Client: A phenylalanine sits on a strand of my target, with arginines on both sides. The protein is a beta-hydroxyacyl-ACP dehydratase from Micromonosporaceae.

Target sequence: MTFASPLATPVTLLHSDGASVAARVRLDHGDPAFTGHYPGFPVLPGVLAVEYAGAALRAARPEGAWELRGIGNARFRRPIRPGDVLTIDLDLTEAGDGLAVRAKLATEDGPAADLRLDYADGRA

Starting nanobody, numbered sequentially: QVQLQESGGGLVQAGGSLRLSCAVSGITISDYQLYWYRQAPGKQRELVAIIFQEDIPEYADSAKGRFTISRDNTKNTVYLQMDNLKPEDTAVYYCNAEQISVNYWGQGTQVTVSS

Co-folded model of the target and the binder:
């Protein structure tokens, strides 16, 4: 059984090779991710930024059942807002029986988040 | 070992100003999103202001135009300048440092605005 994605909008995969992934998604003004976060200044919650990085990984590497094992670091440089086009660039490194991912998220205004994530393949 | 220490609260008359400080140790504030929250008696804690790592501030509607969040990374300190204070601003004010689901909270500082 698969867990339903909390993301309202799927990412579009732009490029994928063995070590690099590029994806994007347009965040609609009505996206439920912004409901209650926060009144008067809607911004994407940090946990959903992590979920978007995972969505890009799964789009690029659909053969794995990638499970987030840990978050090594997260920097949120600027707000990600309704209407933004979010670009997602991943650098992938094999790490034992898992995958180390450095995710860089950006909007039209520039870099928005830099995340270091560790995944395991749940089927392995 | 992570500590957030608020100061600068107190009693002030309506229309007055206060500057809150939050001195942080055990983490480097440039790595975190930084918040001010407040909680009045009998009410839920509410967000007042947030500052992102590129020093981009966001404010709750109740704070816009009156409050200014800022930080000094060299002093590892977060500030809230509060101007034109109103009785409804009376609350305990908390600073918060957040990275994903990890949160560190201060003990709070009381702000009381009398008419």
């Amino acid at each position: 059984m698969t867990f339903a994605s909390p993301l309202a909008t799927p990412v579009t995969l732009l490029h994928s090779d063995g070590a690099s992934v590029a994806a994007r998604v347009r965040l609609d003004h009505g996206d439920p991710a912004f409901t209650g976060h926060y009144p008067g200044f809607p911004v994407l919650p940090g946990v959903l930024a992590v979920e978007y990085a995972g969505a890009a990984l799964r789009a690029a590497r659909p053969e794995g059942a990638w499970e987030l094992r840990g978050i090594g670091n997260a920097r949120f440089r600027r707000p990600i807002r309704p209407g933004d086009v979010l670009t997602i660039d991943l650098d992938l490194t094999e790490a034992g029986d898992g995958l180390a991912v450095r995710a860089k998220l950006a909007t039209e205004d520039g870099p928005a988040a830099d995340l270091r994530l560790d995944y395991a393949d749940g089927r392995a | 070992q992570v500590q957030l220490q608020e100061s600068g609260g107190g009693l002030v008359q309506a229309g007055g100003s206060l500057r809150l400080s939050c001195a942080v140790s055990g983490i480097t504030i440039s790595d975190y999103q930084l918040y001010w929250y407040r909680q009045a008696p009998g009410k839920q804690r509410e967000l007042v202001a947030i500052i992102f790592q590129e020093d981009i501030p966001e404010y709750a509607d109740s704070a816009k135009g009156r409050f200014t969040i800022s930080r000094d990374n060299t002093k590892n300190t977060v500030y809230l300048q509060m101007d034109n204070l109103k009785p409804e601003d009376t609350a305990v004010y908390y600073c918060n440092a957040e990275q994903i689901s990890v949160n560190y909270w201060g003990q709070g500082t009381q702000v009381t605005v009398s008419s």

Consultant: That is target Phe76. The nanobody's CDR2 lies along it and the loop that follows, while CDR3 reaches target Ile71 and Ala74. Every structure I describe, and every gain, loss or tie, is a computational estimate, not a measurement.

Client: Relative to the start, is the nanobody's Gln53Ser variant a tighter or looser binder?

Consultant: Tighter, by prediction, so it becomes the current lead. In CDR2, serine gives up glutamine's packing against target Phe76 but keeps the hydrogen bonds to its backbone and the contact with Arg75. Binder Ile50 also gains contact with target Tyr38. A short polar side chain may fit this close approach more easily.

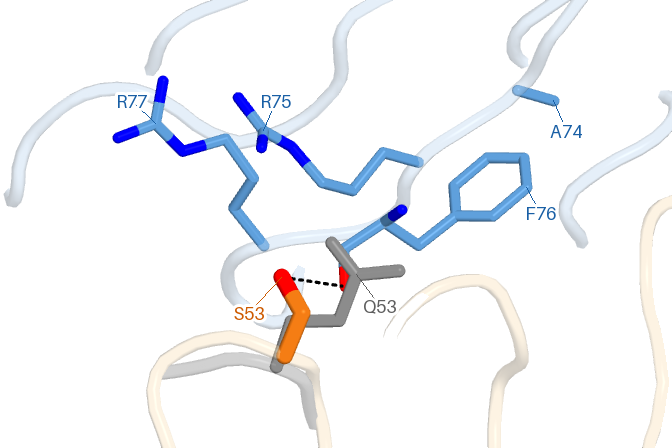
Gln53Ser near target Arg75, Phe76 and Arg77, with the old side chain gray, the new one orange and target residues blue. Dashes in these pictures mark polar contacts in a single prediction; the description keeps to bonds found in a majority of the models.

Client: Does Gln33Tyr do anything to binding?

Consultant: Yes, it is predicted to weaken it. This CDR1 position still rests against target Phe76, and the tyrosine adds a hydrogen bond to the backbone of target Leu44. The contacts don't explain the loss.

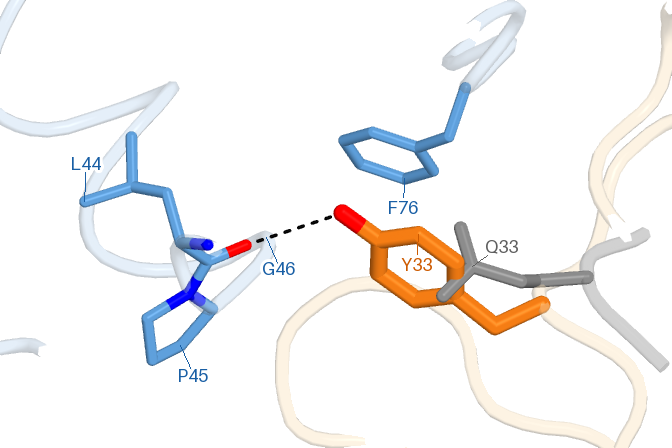
Gln33Tyr with target Leu44, Pro45, Gly46 and Phe76.

Client: Compare Ile56Gln with the current lead: which binds more tightly?

Consultant: The lead does, in the predictions. Its CDR2 isoleucine lies against target Arg78 and Pro79, whereas glutamine only grazes that loop. A proline ring and an arginine's carbon chain probably prefer a nonpolar partner.

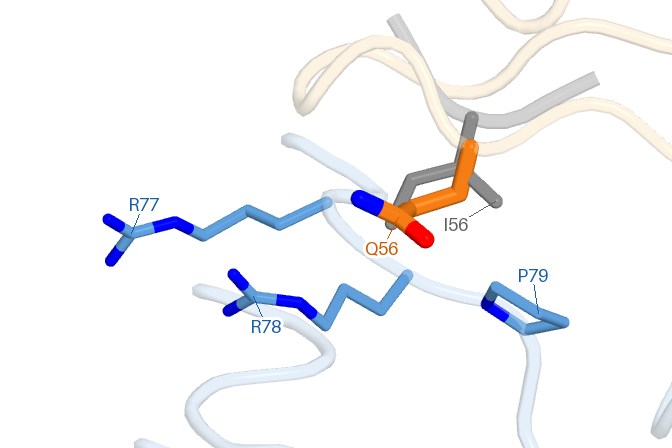
Ile56Gln beside target Arg77, Arg78 and Pro79.

Client: Good or bad for binding: Tyr35Ile + Gln99Val + Ile100Gln?

Consultant: Very bad, as modelled, with no reliable placement on the target. In the lead, Tyr35 meets target Tyr38, Gln99 meets Ala74, and Ile100 nestles against Ile71, Ala74 and Phe76. Glutamine could be costly in that nonpolar patch, but no single change can be blamed.

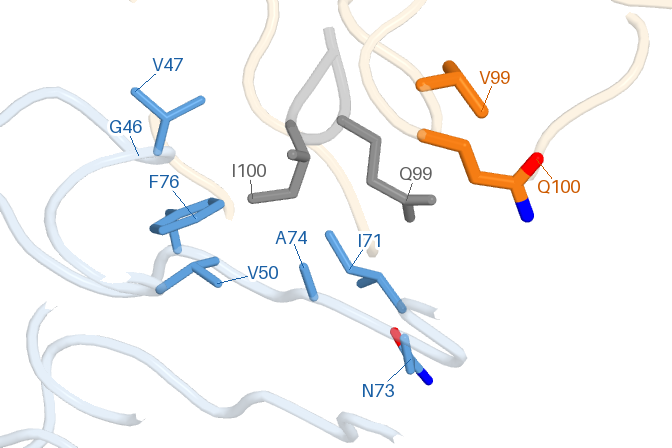
Ile100Gln and Gln99Val, laid onto the earlier design's pose, near target Ile71, Ala74 and Phe76.

Client: Is the Glu54Trp variant tighter or looser than the lead?

Consultant: Looser, by prediction. The CDR2 glutamate forms both a salt bridge and a backbone-to-backbone hydrogen bond with target Arg77. Tryptophan spreads across target Phe76 through Pro79 but loses both, and the wider contact apparently can't compensate.

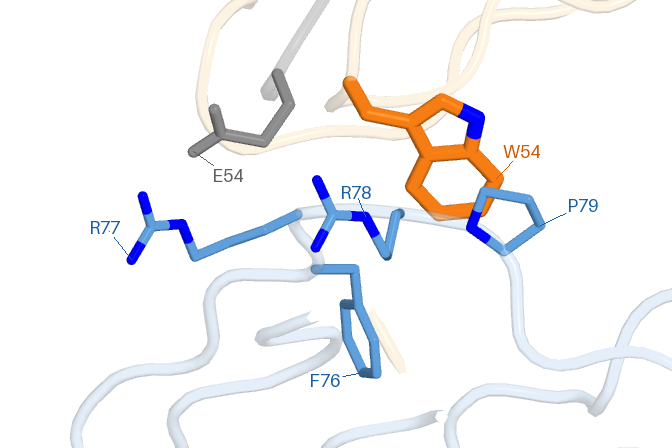
Glu54Trp with target Phe76, Arg77, Arg78 and Pro79.

Client: Does Glu54Leu have any effect?

Consultant: Not really, it is computed to be neutral, so the lead stays. Leucine also forfeits the salt bridge, yet touches target Arg77 and retains the backbone bond. That bond may matter more than the charge, though a salt bridge gained between binder Asp31 and target Arg75 could also help.

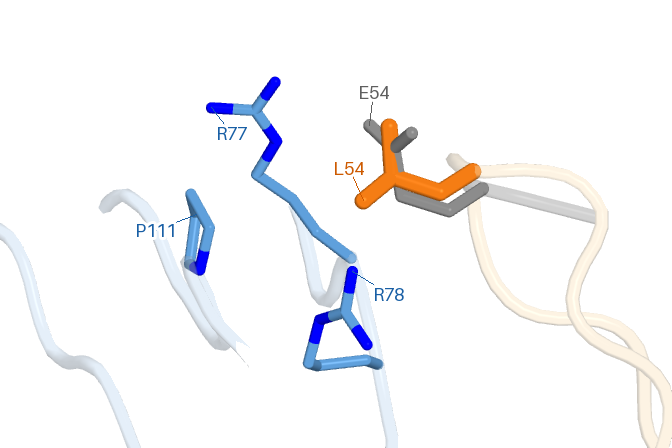
Glu54Leu near target Arg77, Arg78 and Pro111.

Client: Which binds more tightly, Glu54Gly or the lead?

Consultant: The Glu54Gly variant is expected to, and it becomes the lead, retaining Ser53. The salt bridge and side-chain packing vanish, leaving only the backbone bond to target Arg77. Glycine can adopt backbone angles that strain other residues, so I infer that it eases this pairing.

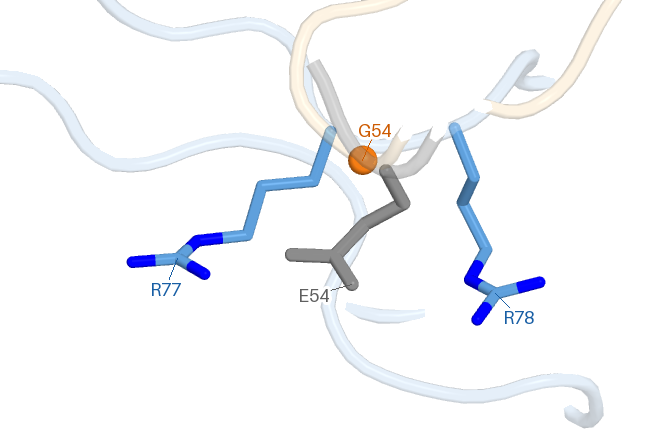
Glu54Gly beside target Arg77 and Arg78.

Client: Is Ile50Tyr + Ser53Thr + Glu58Trp good or bad?

Consultant: Very bad by prediction, and the binding geometry is uncertain. In the lead, Ile50 touches target Tyr38 and Phe41, Ser53 bonds to the target backbone, and Glu58 pairs with target Arg81. All three CDR2 replacements are bulkier and the charge pair is removed, but their effects can't be separated.

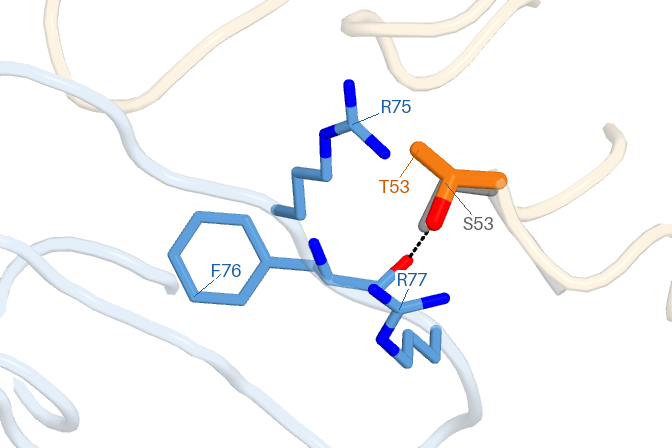
Ser53Thr near target Arg75, Phe76 and Arg77.

Client: Tighter or looser with Gln33Glu + Ser53Gln + Gly54Glu?

Consultant: Far looser, as computed, with no trustworthy complex. Two changes restore starting residues that already bonded to the backbone of target Phe76 and Arg77, so this is the starting design plus Gln33Glu. That casts suspicion on placing a negative charge against the ring of target Phe76.

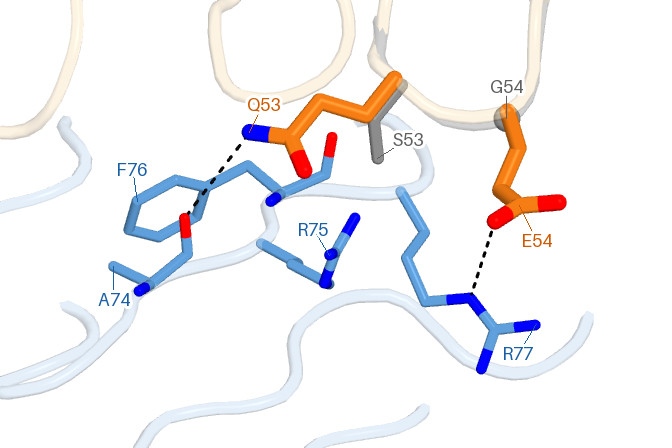
Ser53Gln and Gly54Glu alongside target Ala74, Arg75, Phe76 and Arg77.

Client: Does Ser53Phe + Glu58Lys + Ile100Val alter binding?

Consultant: Yes, it is predicted to weaken it greatly, leaving no dependable pose. Phenylalanine lacks the hydroxyl serine offers the target backbone, lysine brings a like charge toward target Arg81, and valine shortens the CDR3 side chain beside target Phe76. Their individual shares are unknown.

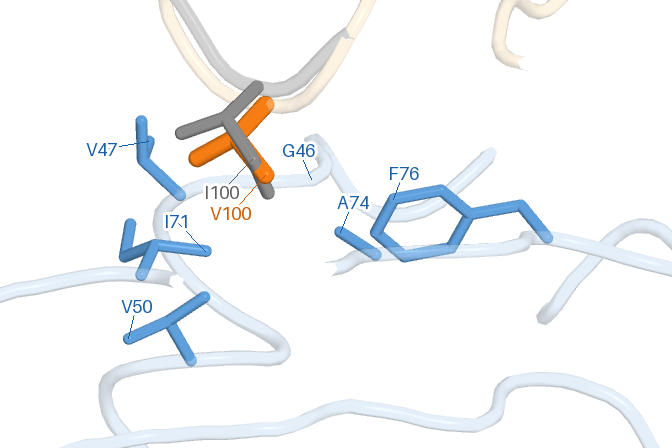
Ile100Val among target Val47, Val50, Ile71 and Phe76.

Client: Compare Ser53Lys alone with the lead: which holds on better?

Consultant: The lead, by a wide predicted margin. The variant can't be placed with any certainty. Where serine bonds to the backbone of target Phe76 and Arg77, a long positive side chain would probably be crowded and repelled by target Arg75 and Arg77.

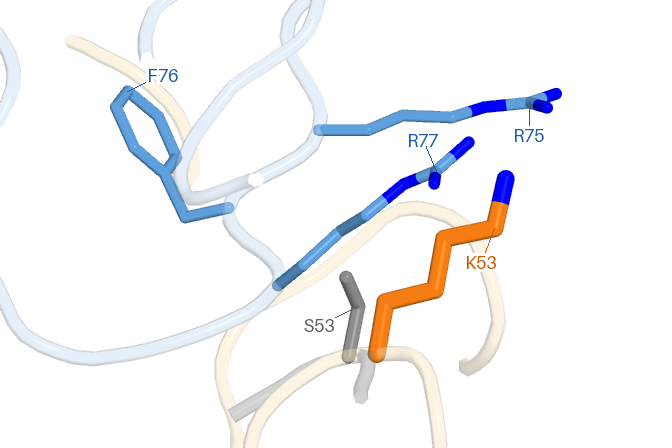
Ser53Lys near target Arg75, Phe76 and Arg77.

Client: Good or bad: Ser101Leu?

Consultant: Neither, in the predictions, so serine stays. It only brushes target Val47 from CDR3, while leucine makes real nonpolar contact. That extra packing seems to add little.

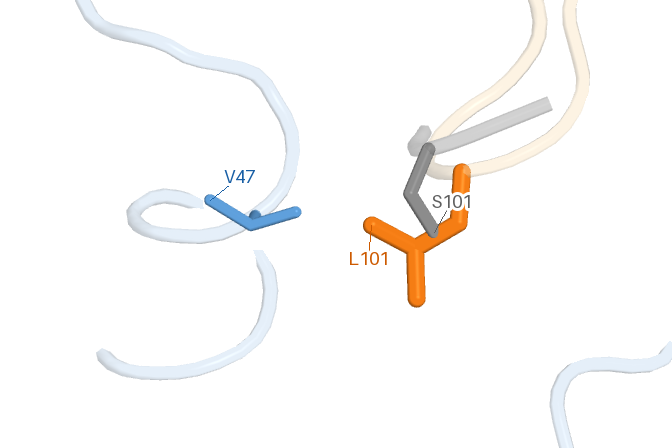
Ser101Leu beside target Val47.

Client: Is the Glu98Gly variant tighter or looser?

Consultant: Looser, as modelled. The glutamate makes only glancing contact with target Tyr38, and glycine makes no lasting contact. So little is lost that I suspect an indirect cause, perhaps a floppier CDR3.

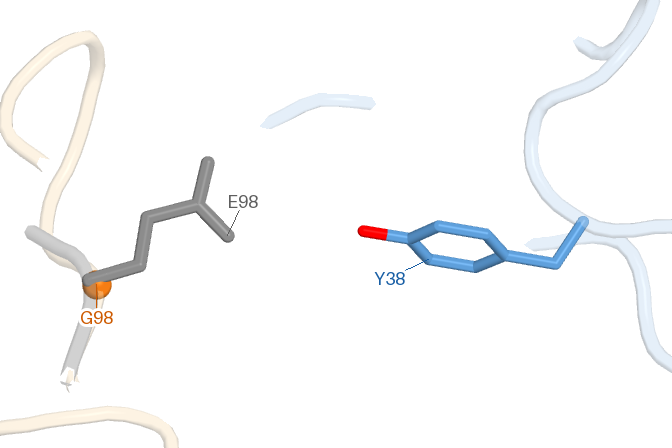
Glu98Gly near target Tyr38.

Client: Does Tyr32Phe do anything at all?

Consultant: Not really, the predicted effect is neutral and the lead stands. Neither ring holds a contact with the target from this CDR1 position, so the hydroxyl appears dispensable.

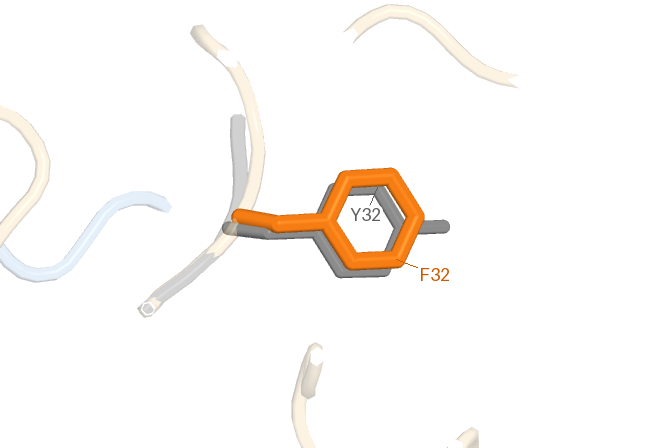
Tyr32Phe, with no target residue close enough to be drawn.

Client: Which binds more tightly, Gln33Leu + Tyr35Lys + Ile100Val or the lead?

Consultant: The variant is predicted to, and all three changes carry forward. Leu33 gives target Phe76 a nonpolar neighbor. Lys35 keeps the hydrogen bond to target Tyr38, though packing on that ring from binder positions 35 and 50 is lost. Val100 stays against target Ile71 and Phe76, trading Gly46 and Ala74 for Val47 and Val50. Better nonpolar fit is plausible, but the credit belongs to the set.

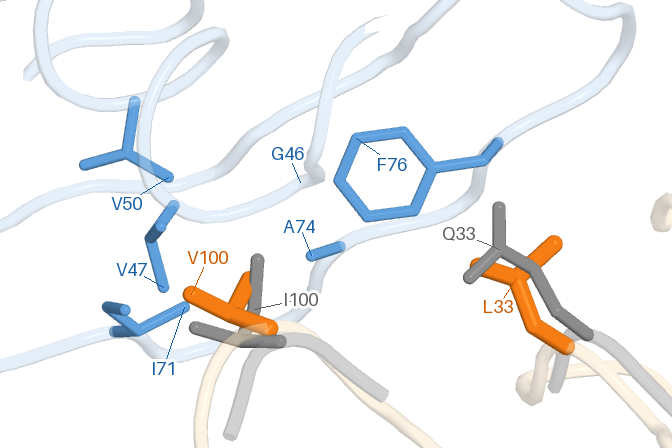
Ile100Val and Gln33Leu with target Val47, Val50, Ile71 and Phe76.

Client: Good or bad for binding: Phe52Leu + Glu58Pro + Val100Trp?

Consultant: Very bad, by prediction, with no credible bound arrangement. Leucine replaces a ring spanning target Phe76 through Pro79, proline removes the salt bridge to target Arg81, and tryptophan may overfill valine's space. Any of them could be responsible.

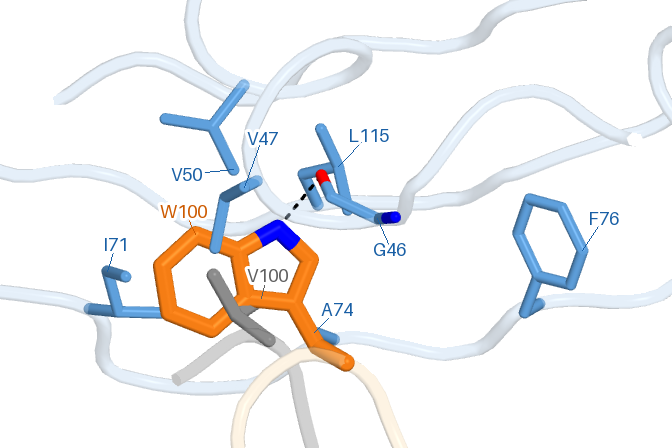
Val100Trp among target Val47, Val50, Ile71, Phe76 and Leu115.

Client: Is Ser53Tyr tighter or looser than the lead?

Consultant: Far looser, as computed. Tyrosine leans on target Arg75 and Arg77 and hydrogen-bonds to Arg75. The backbone pairing with target Phe76 survives, but serine's additional bond to that backbone goes. Binder Ile50 and Gln99 also lose contact with target Phe41 and Ala74, respectively, suggesting that the ring shifts the interface.

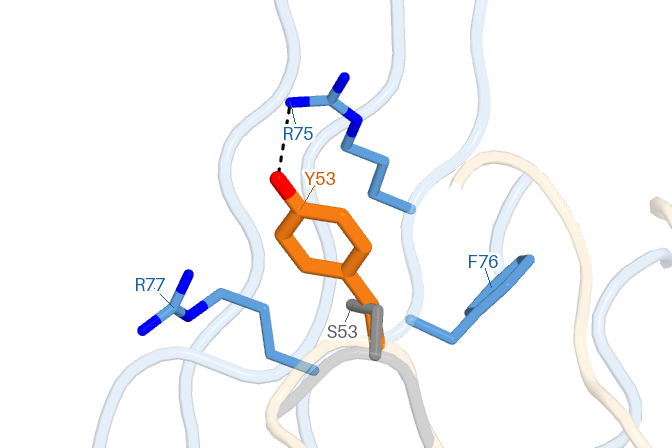
Ser53Tyr with target Arg75, Phe76 and Arg77.

Client: Which design comes out best overall?

Consultant: The one carrying Gln33Leu + Tyr35Lys + Gln53Ser + Glu54Gly + Ile100Val. It is predicted to bind far better than the start, with a confidently modelled interface.

Its sequence: QVQLQESGGGLVQAGGSLRLSCAVSGITISDYLLKWYRQAPGKQRELVAIIFSGDIPEYADSAKGRFTISRDNTKNTVYLQMDNLKPEDTAVYYCNAEQVSVNYWGQGTQVTVSS

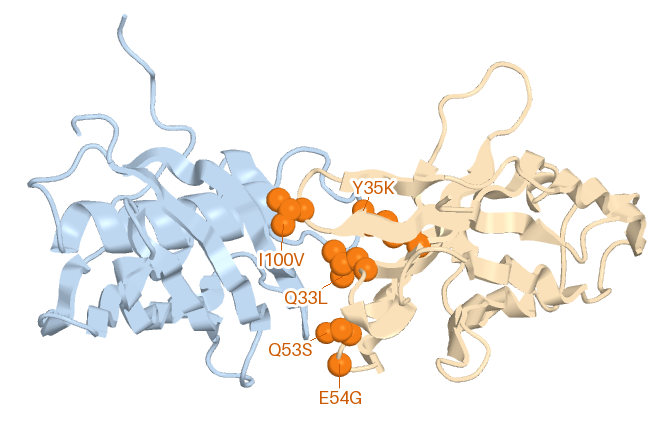
The final complex, with the target pale blue, the binder pale orange and side chains that differ from the start as orange spheres.

Client: So what does this target want from a binder?

Consultant: The predictions favor backbone pairing with target Phe76 and Arg77, through a small polar serine at binder position 53 and glycine at 54. They also favor nonpolar cover: binder Phe52 and Ile56 along the loop through target Pro79, and Leu33 and Val100 around target Phe76, although that pair gains only in company with Lys35.

The best design also retains salt bridges from binder Asp31 to target Arg75 and from Glu58 to Arg81. Its Leu47 and Ile50 meet target Phe41, and Lys35 hydrogen-bonds to target Tyr38. None of these is tested alone.

On the binder, the predictions argue against lysine or tyrosine at 53, tryptophan at 54, tyrosine and probably glutamate at 33, glutamine at 56 and glycine at 98. Added contacts are not enough here, especially when they cost a hydrogen bond to the target's backbone.